Nanobody design against a Mycoplasma mannitol-specific phosphotransferase enzyme IIA component

Target sequence: MLETKNIYKKIYLNKTFNSKQECLDYLKELLKQENVSLEYIDSINKREEDCSFNIGSKIAIPHGIYEGMLSLKNSLIVVIHLQKPLIWDNSEVQLVIGLALKQEDQIDMLQNIAINAMNDDLFNDLLKNPTIDKVISFCTKQ

Starting nanobody, numbered sequentially along the chain: DVQLQESGGGLVQAGGSLRLSCAASGSTSGIYNMGWWRQAPGKEREFVARIFMGLLIHLADSVKGRFTISIDSAENTLALQMNRLKPEDTAVYYCFAENLNHYWGQGTQVTVSS

Here is the predicted structure of the unmutated complex.
Amino acid sequence: MLETKNIYKKIYLNKTFNSKQECLDYLKELLKQENVSLEYIDSINKREEDCSFNIGSKIAIPHGIYEGMLSLKNSLIVVIHLQKPLIWDNSEVQLVIGLALKQEDQIDMLQNIAINAMNDDLFNDLLKNPTIDKVISFCTKQ
Amino acid sequence: DVQLQESGGGLVQAGGSLRLSCAASGSTSGIYNMGWWRQAPGKEREFVARIFMGLLIHLADSVKGRFTISIDSAENTLALQMNRLKPEDTAVYYCFAENLNHYWGQGTQVTVSS
Repeated sequence: MLETKNIYKKIYLNKTFNSKQECLDYLKELLKQENVSLEYIDSINKREEDCSFNIGSKIAIPHGIYEGMLSLKNSLIVVIHLQKPLIWDNSEVQLVIGLALKQEDQIDMLQNIAINAMNDDLFNDLLKNPTIDKVISFCTKQ
Repeated sequence: DVQLQESGGGLVQAGGSLRLSCAASGSTSGIYNMGWWRQAPGKEREFVARIFMGLLIHLADSVKGRFTISIDSAENTLALQMNRLKPEDTAVYYCFAENLNHYWGQGTQVTVSS
């Protein structure tokens, strides 16, 4: 019997929003549907006020505040691909990766995102011609 | 519980250089994002630079080609090398760090004279 550890991935392609807050509200509803705690979800806007979720390279990583609030059975990311770029504070974002990660999964996931974002050809192709498989590949170890 | 301490600020003539440092201490395990914001008198805080996972660097357009960000992961020390400084770069420079929580330093003053 194989032991496996999964990070669940829920992927939504070609979405359009008129503002950062509209996108974040959509993400919050998706996290609610996945039974992420309301305390974590409700903390997302406060966390964004401290420092923008926009990490550059057209990526935002919305997440809540972990202090005293997460008991997750499984880690989850919710990936929202935007059909057209959205101005998120002072630069464009086109891939929004909502994070609800157990502590042991945080660094590896963030490292995968950073490494794969450096591959301009693959990332630009993902943004132009999005598929679920390309998004999964973008979020996994290569 | 992370503490950030900036250093290296000061007065410099236009065209000169300064190097800012930010030392992180406390519960520094899991810090994945570090960078700099700045605030000039009477203005809103402005993004300057960040380094994500020690790999992905983003610089504000106003500082590209003049500023370089780097991190010494062994010492949890962030650096901002500022070259060809302009009077418009005058501000308090704040270090920030994230480990899913967000932390700010106290700030260090940079003043660029004509």

All structures and outcomes described here are model predictions, and none was measured in an experiment.

The first variant gave the binder isoleucine in place of Gly30, glutamate in place of Tyr32, tyrosine in place of Leu56 and lysine in place of Leu100. It ranked far worse than the starting design and could not be placed reliably on the target. Tyr32 had hydrogen-bonded to the target's His63 and rested against Leu110, Leu56 had covered Ala114 and Ala117, and Leu100 had met His63, Tyr66 and Gln106. Gly30 only grazed Ile107. Putting charges at two packing positions may have been costly, but no mutation can be blamed individually.

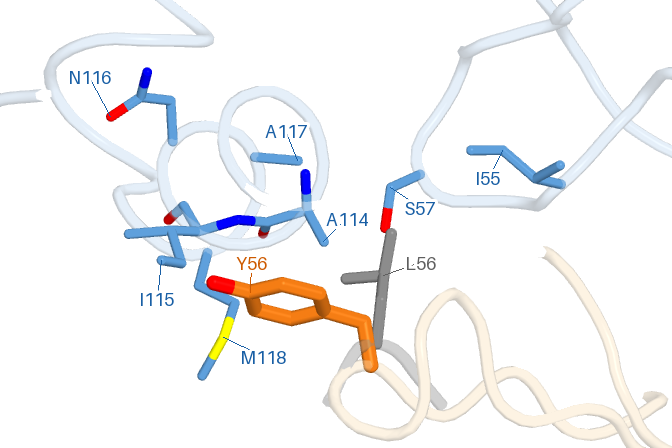
Tyrosine in place of Leu56, overlaid on the earlier pose near target Ala114, Ala117 and Met118, with the old side chain gray, the new one orange and target residues blue. These views use one predicted model apiece and draw its polar contacts as dashes; the description keeps to bonds found in a majority of the models.

Glutamine in place of Glu98, with histidine in place of Leu100, was predicted to be severely damaging. No dependable binding mode emerged. In CDR3, Glu98 had formed a salt bridge with the target's Arg47, which neutral glutamine cannot reproduce. Histidine also made position 100 more polar, so either change could have been responsible.

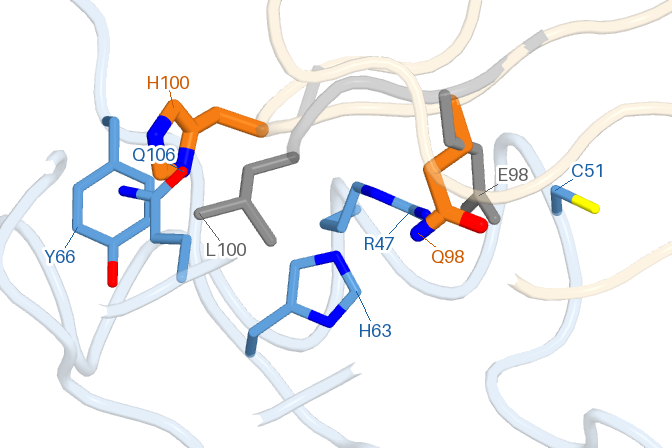
Glutamine in place of Glu98 and histidine in place of Leu100, overlaid on the earlier pose near target Arg47, His63 and Tyr66.

The next variant combined phenylalanine in place of Tyr32, tyrosine in place of Arg50, isoleucine in place of Leu55 and tyrosine in place of Leu100. It ranked about level with the starting design, which remained the parent sequence. Phe32 kept the contact with target Leu110 but lost the His63 hydrogen bond, while the new residues at 50 and 55 reproduced their predecessors' contacts. Tyr100 lay against the target's Tyr66 and Met69 and made a backbone-to-backbone hydrogen bond with Tyr66. Framework Trp37 also reached target Cys51. Preserved hydrophobic packing may explain the tolerance, although gains and losses could have cancelled.

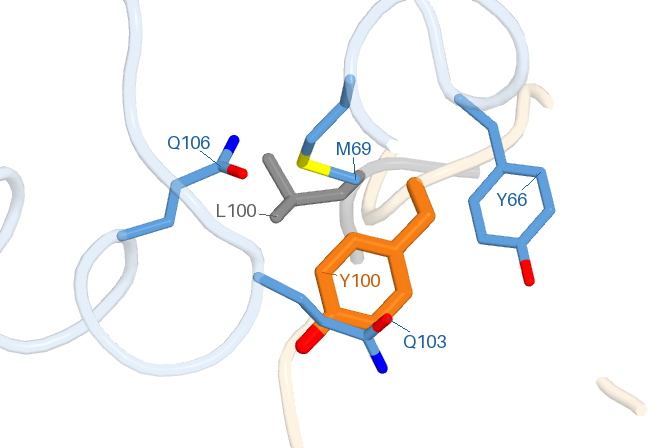
Tyrosine in place of Leu100 near target Tyr66 and Met69, with the old binder overlaid on the new pose.

With leucine in place of Phe52 as its only mutation, the binder scored far below the parent sequence and had no convincing pose. This CDR2 ring had sat against a nonpolar patch formed by the target's Ile55, Ile61, Leu110 and Ala114. Since leucine is also hydrophobic, the patch probably needs the size and flat shape of phenylalanine.

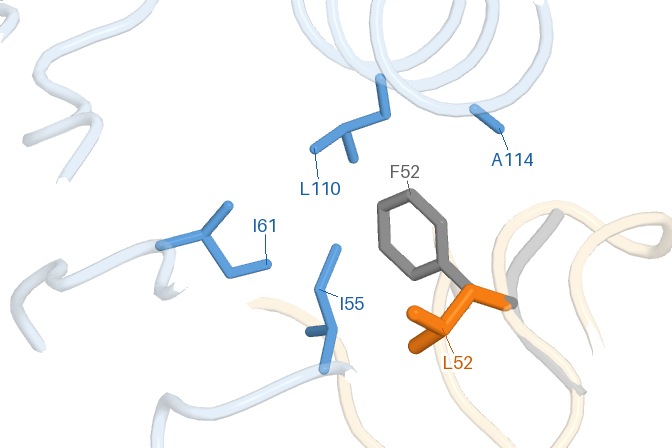
Leucine in place of Phe52, overlaid on the earlier pose among target Ile55, Ile61, Leu110 and Ala114.

Serine in place of both Leu55 and Leu56, arginine in place of His58 and threonine in place of Leu100 together underperformed badly in silico. The complex was too uncertain to interpret. The two CDR2 leucines had covered the target's helical stretch at Ala114, Ile115, Ala117 and Met118, whereas His58 had only brushed Ser91. Replacing three leucines with smaller, polar residues plausibly removed too much hydrophobic surface.

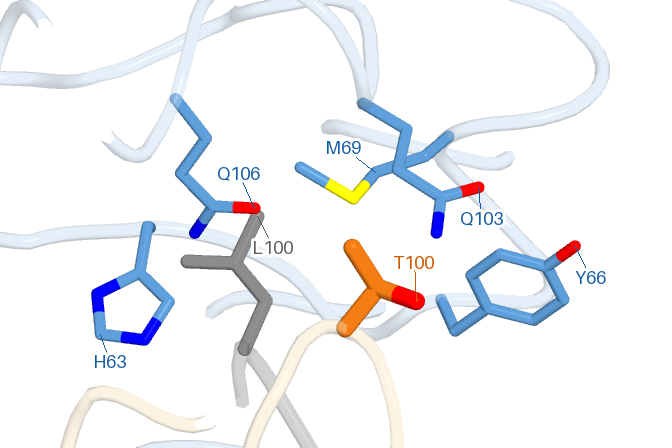
Threonine in place of Leu100 near target His63, Tyr66 and Gln106.

Tyrosine in place of His102 was predicted to be advantageous, and this variant became the parent sequence. Histidine had touched the target's Arg47, Asp50 and Cys51, and tyrosine kept Asp50 and Cys51. Elsewhere, the binder's Arg50 gained a hydrogen bond to the backbone of target Ile55, and Leu56 reached Met118. The larger ring may have covered Cys51 better, or the benefit may have come from these small adjustments in CDR2.

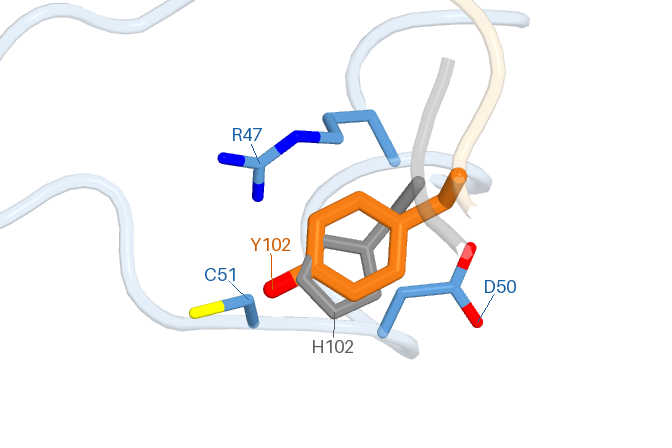
Tyrosine in place of His102 near target Arg47, Asp50 and Cys51.

A variant with tyrosine in place of Leu55 was predicted to bind far worse than the new parent sequence. Leucine had rested on the target's Ala114 and Ile115, but the tyrosine variant found no reliable position. Given the earlier tolerance of isoleucine, a broad, rigid ring may fit this helix surface less readily than an aliphatic chain.

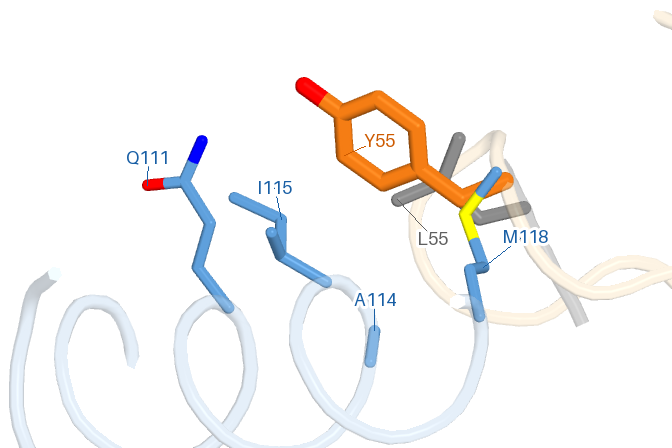
Tyrosine in place of Leu55 near target Ala114, Ile115 and Met118.

Asparagine in place of both Phe52 and Glu98 ranked far worse than the parent sequence, leaving the binding mode unresolved. The first mutation set a small polar amide where a ring had covered the target's nonpolar patch. The second removed the carboxylate that, in this parent, paired with target Arg47 and hydrogen-bonded to His63. Either loss could have been enough.

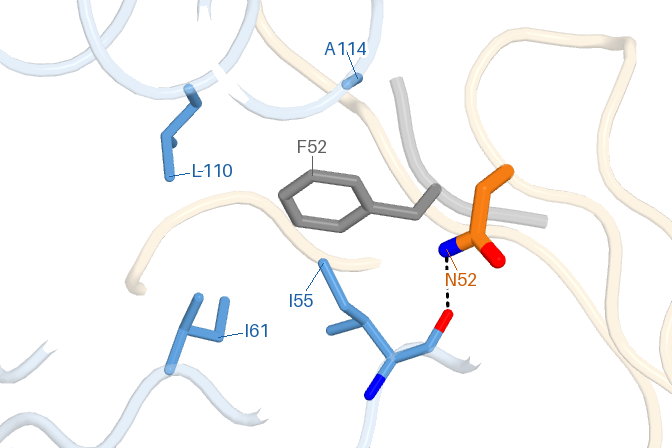
Asparagine in place of Phe52 near target Ile55, Ile61, Leu110 and Ala114.

The binder with tryptophan in place of Phe52 and serine in place of Asn101 scored below the parent sequence. Tryptophan still met the target's Ile55 and Ile61 but no longer reached Leu110 or Ala114, suggesting that the larger ring could not settle across the whole patch. Ser101 gave up asparagine's contact with target Tyr66, and Leu100 lost Gln106, so the decline may have had more than one source.

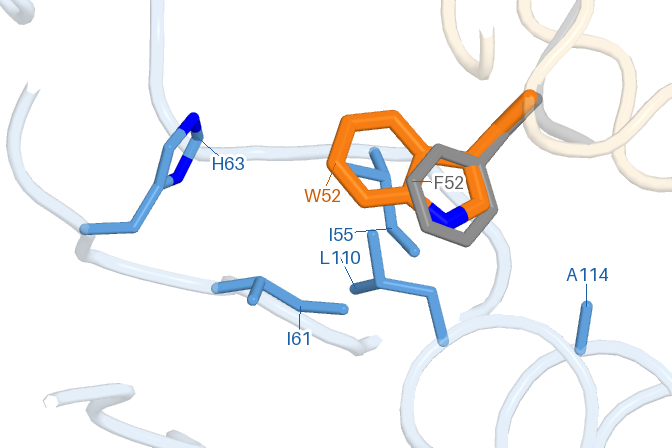
Tryptophan in place of Phe52 near target Ile55, Ile61, Leu110 and Ala114.

Isoleucine in place of Leu55, with phenylalanine in place of Asn101, was predicted to be tolerated, with no clear gain, and was not carried forward. The isoleucine kept target Ala114 and Ile115 and added Met118, while Phe101 lay against Tyr66 as asparagine had. Leu100 traded target Gln106 for Gln103, and Arg50 lost its hydrogen bond to the target's Ile55 backbone. These exchanges seem to have roughly balanced.

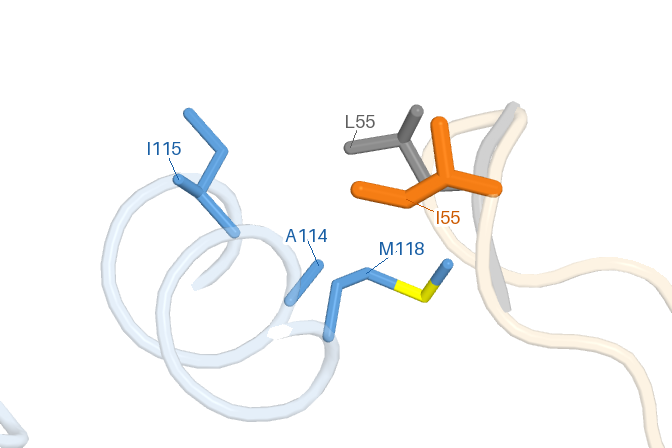
Isoleucine in place of Leu55 near target Ala114, Ile115 and Met118.

Proline in place of Phe52, with phenylalanine in place of Tyr102, underperformed heavily in silico. The model offered no trustworthy complex. Proline removed the aromatic ring from the nonpolar patch and would also constrain the CDR2 backbone. That seems a likelier cause than losing a hydroxyl beside the target's Asp50 and Cys51, though the mutations were not separated.

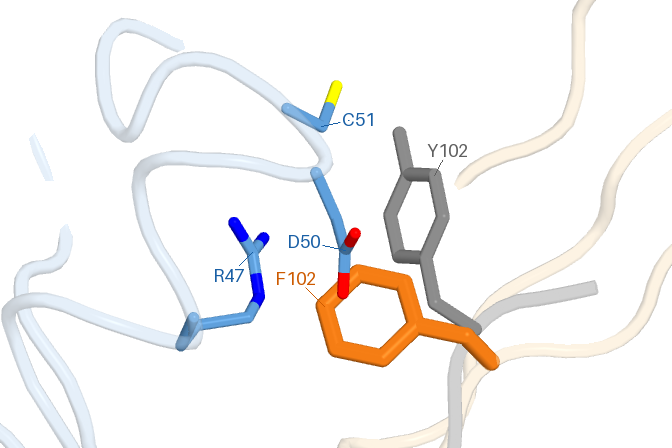
Phenylalanine in place of Tyr102 near target Arg47, Asp50 and Cys51.

Isoleucine in place of Phe52 and serine in place of His58 gave a variant that scored far below the parent sequence. Its placement was again uncertain. His58 had only skimmed the target's Asn54, Ile55, Gly56 and Ser91, so suspicion falls mainly on position 52, where isoleucine, like leucine, offers less surface than the ring.

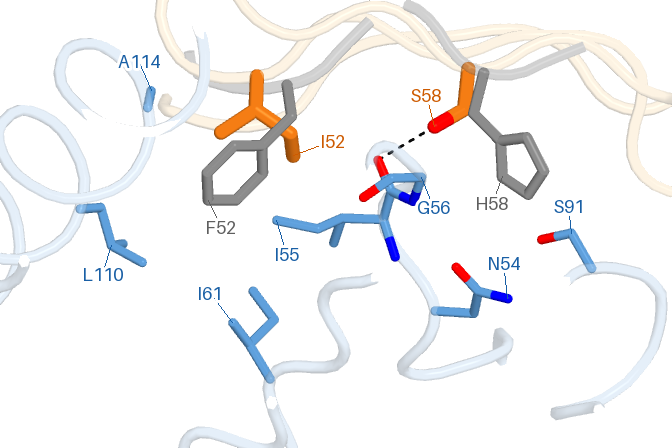
Isoleucine in place of Phe52 and serine in place of His58 near target Ile55, Ile61, Ser91 and Leu110.

When isoleucine in place of Phe52 was paired instead with serine in place of Arg50, predicted binding was also far worse. No credible pose was found. Arg50 had lain along the target's Ile55 and hydrogen-bonded to its backbone, a reach that serine lacks. That loss may have contributed, but the isoleucine shared with the previous variant was the simpler explanation.

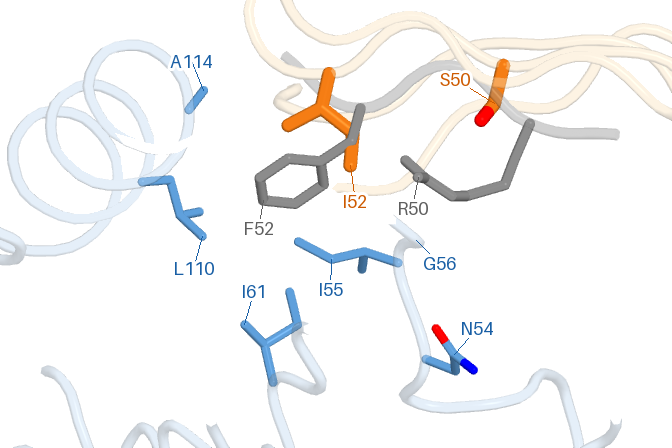
Serine in place of Arg50 and isoleucine in place of Phe52 near target Asn54, Ile55, Ile61 and Leu110.

Phenylalanine in place of Tyr32, now on its own, outperformed the parent sequence in silico and was carried forward. Removing the hydroxyl ended this CDR1 residue's hydrogen bond to target His63, but the ring kept Leu110 and gained Ile107. The binder's Arg50 also lost its bond to the target's Ile55 backbone. Nonpolar packing on this helix was apparently worth more than those hydrogen bonds.

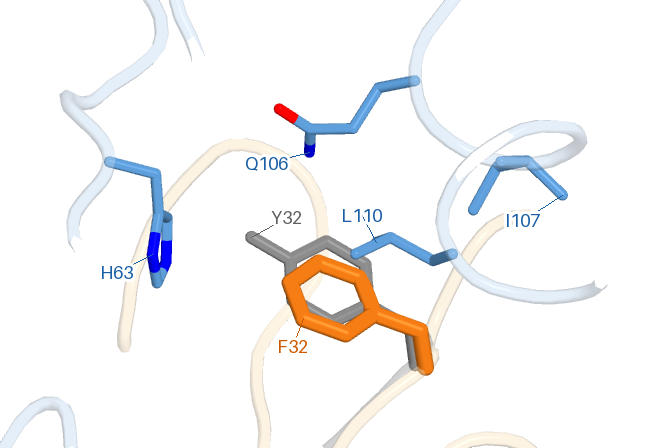
Phenylalanine in place of Tyr32 near target His63, Ile107 and Leu110.

Arginine in place of Gly30, together with leucine in place of Tyr102, ranked better still, and both entered the parent sequence. Glycine had scarcely reached target Ile107, whereas the long arginine lay against Gln103. Leu102 met Arg47, Asp50 and Cys51, just as tyrosine had in this parent, so a ring did not appear essential there. Leu100 gained target His63, while Phe52 lost Ile61, Leu56 lost Met118 and Glu98 packed less against Arg47. With such mixed changes, neither mutation can be credited alone.

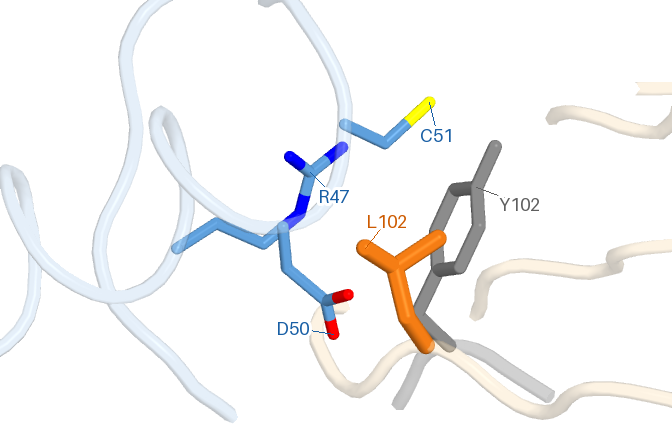
Leucine in place of Tyr102 near target Arg47, Asp50 and Cys51.

Another variant had aspartate in place of Asn33, glutamate in place of Gly54, arginine in place of Leu55 and serine in place of Asn99. It was predicted to bind better and became the parent sequence. Arg55 kept target Ala114 and Ile115 and added Met118, presumably through its long, flexible aliphatic stem. Positions 33 and 54 made no consistent target contact before or after, and position 99 merely shifted from grazing Tyr66 to grazing Gln106. Phe32 packed against target Ile107, and Arg50 gained a hydrogen bond to the Ser52 backbone but approached the like-charged Arg47. Arg30 lost its packing on Gln103, and Leu100 lost His63 and Ile65. The contacts did not clearly explain the gain.

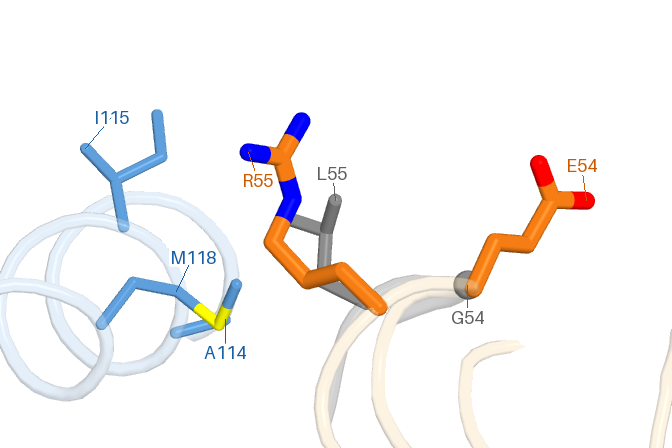
Glutamate in place of Gly54 and arginine in place of Leu55 near target Ala114, Ile115 and Met118.

That variant was the best overall and ranked far better than the start, with a confidently predicted interface. It carried Arg30, Phe32, Asp33, Glu54, Arg55, Ser99 and Leu102.

Final sequence: DVQLQESGGGLVQAGGSLRLSCAASGSTSRIFDMGWWRQAPGKEREFVARIFMERLIHLADSVKGRFTISIDSAENTLALQMNRLKPEDTAVYYCFAESLNLYWGQGTQVTVSS

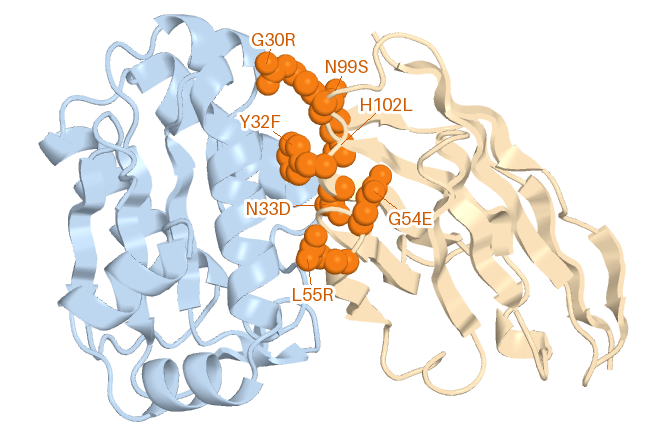
The whole final complex, with the target pale blue, the binder pale orange and side chains that differ from the start as orange spheres.

Above all, the predictions favor phenylalanine at binder position 52, against the target's Ile55, Ile61, Leu110 and Ala114. Every variant that replaced it ranked worse, although only leucine was tried alone. Around it they favor phenylalanine at 32 on Ile107 and Leu110, with the never-mutated Met53 and the retained Leu56 covering the helix from Leu110 to Met118. Position 55 accepted leucine, isoleucine or arginine, but tyrosine there is best avoided.

At the target's Arg47, Asp50 and Cys51, the predictions favor a sizeable residue such as tyrosine or leucine at binder position 102. They also support keeping Glu98 paired with target Arg47 and His63, a long side chain at 50 to reach the backbone around Asn54, and leucine or tyrosine at 100 beside Tyr66. These last preferences rest on combined mutations and are less certain, as is the apparent cost of putting small polar or charged residues at 32, 56 and 100.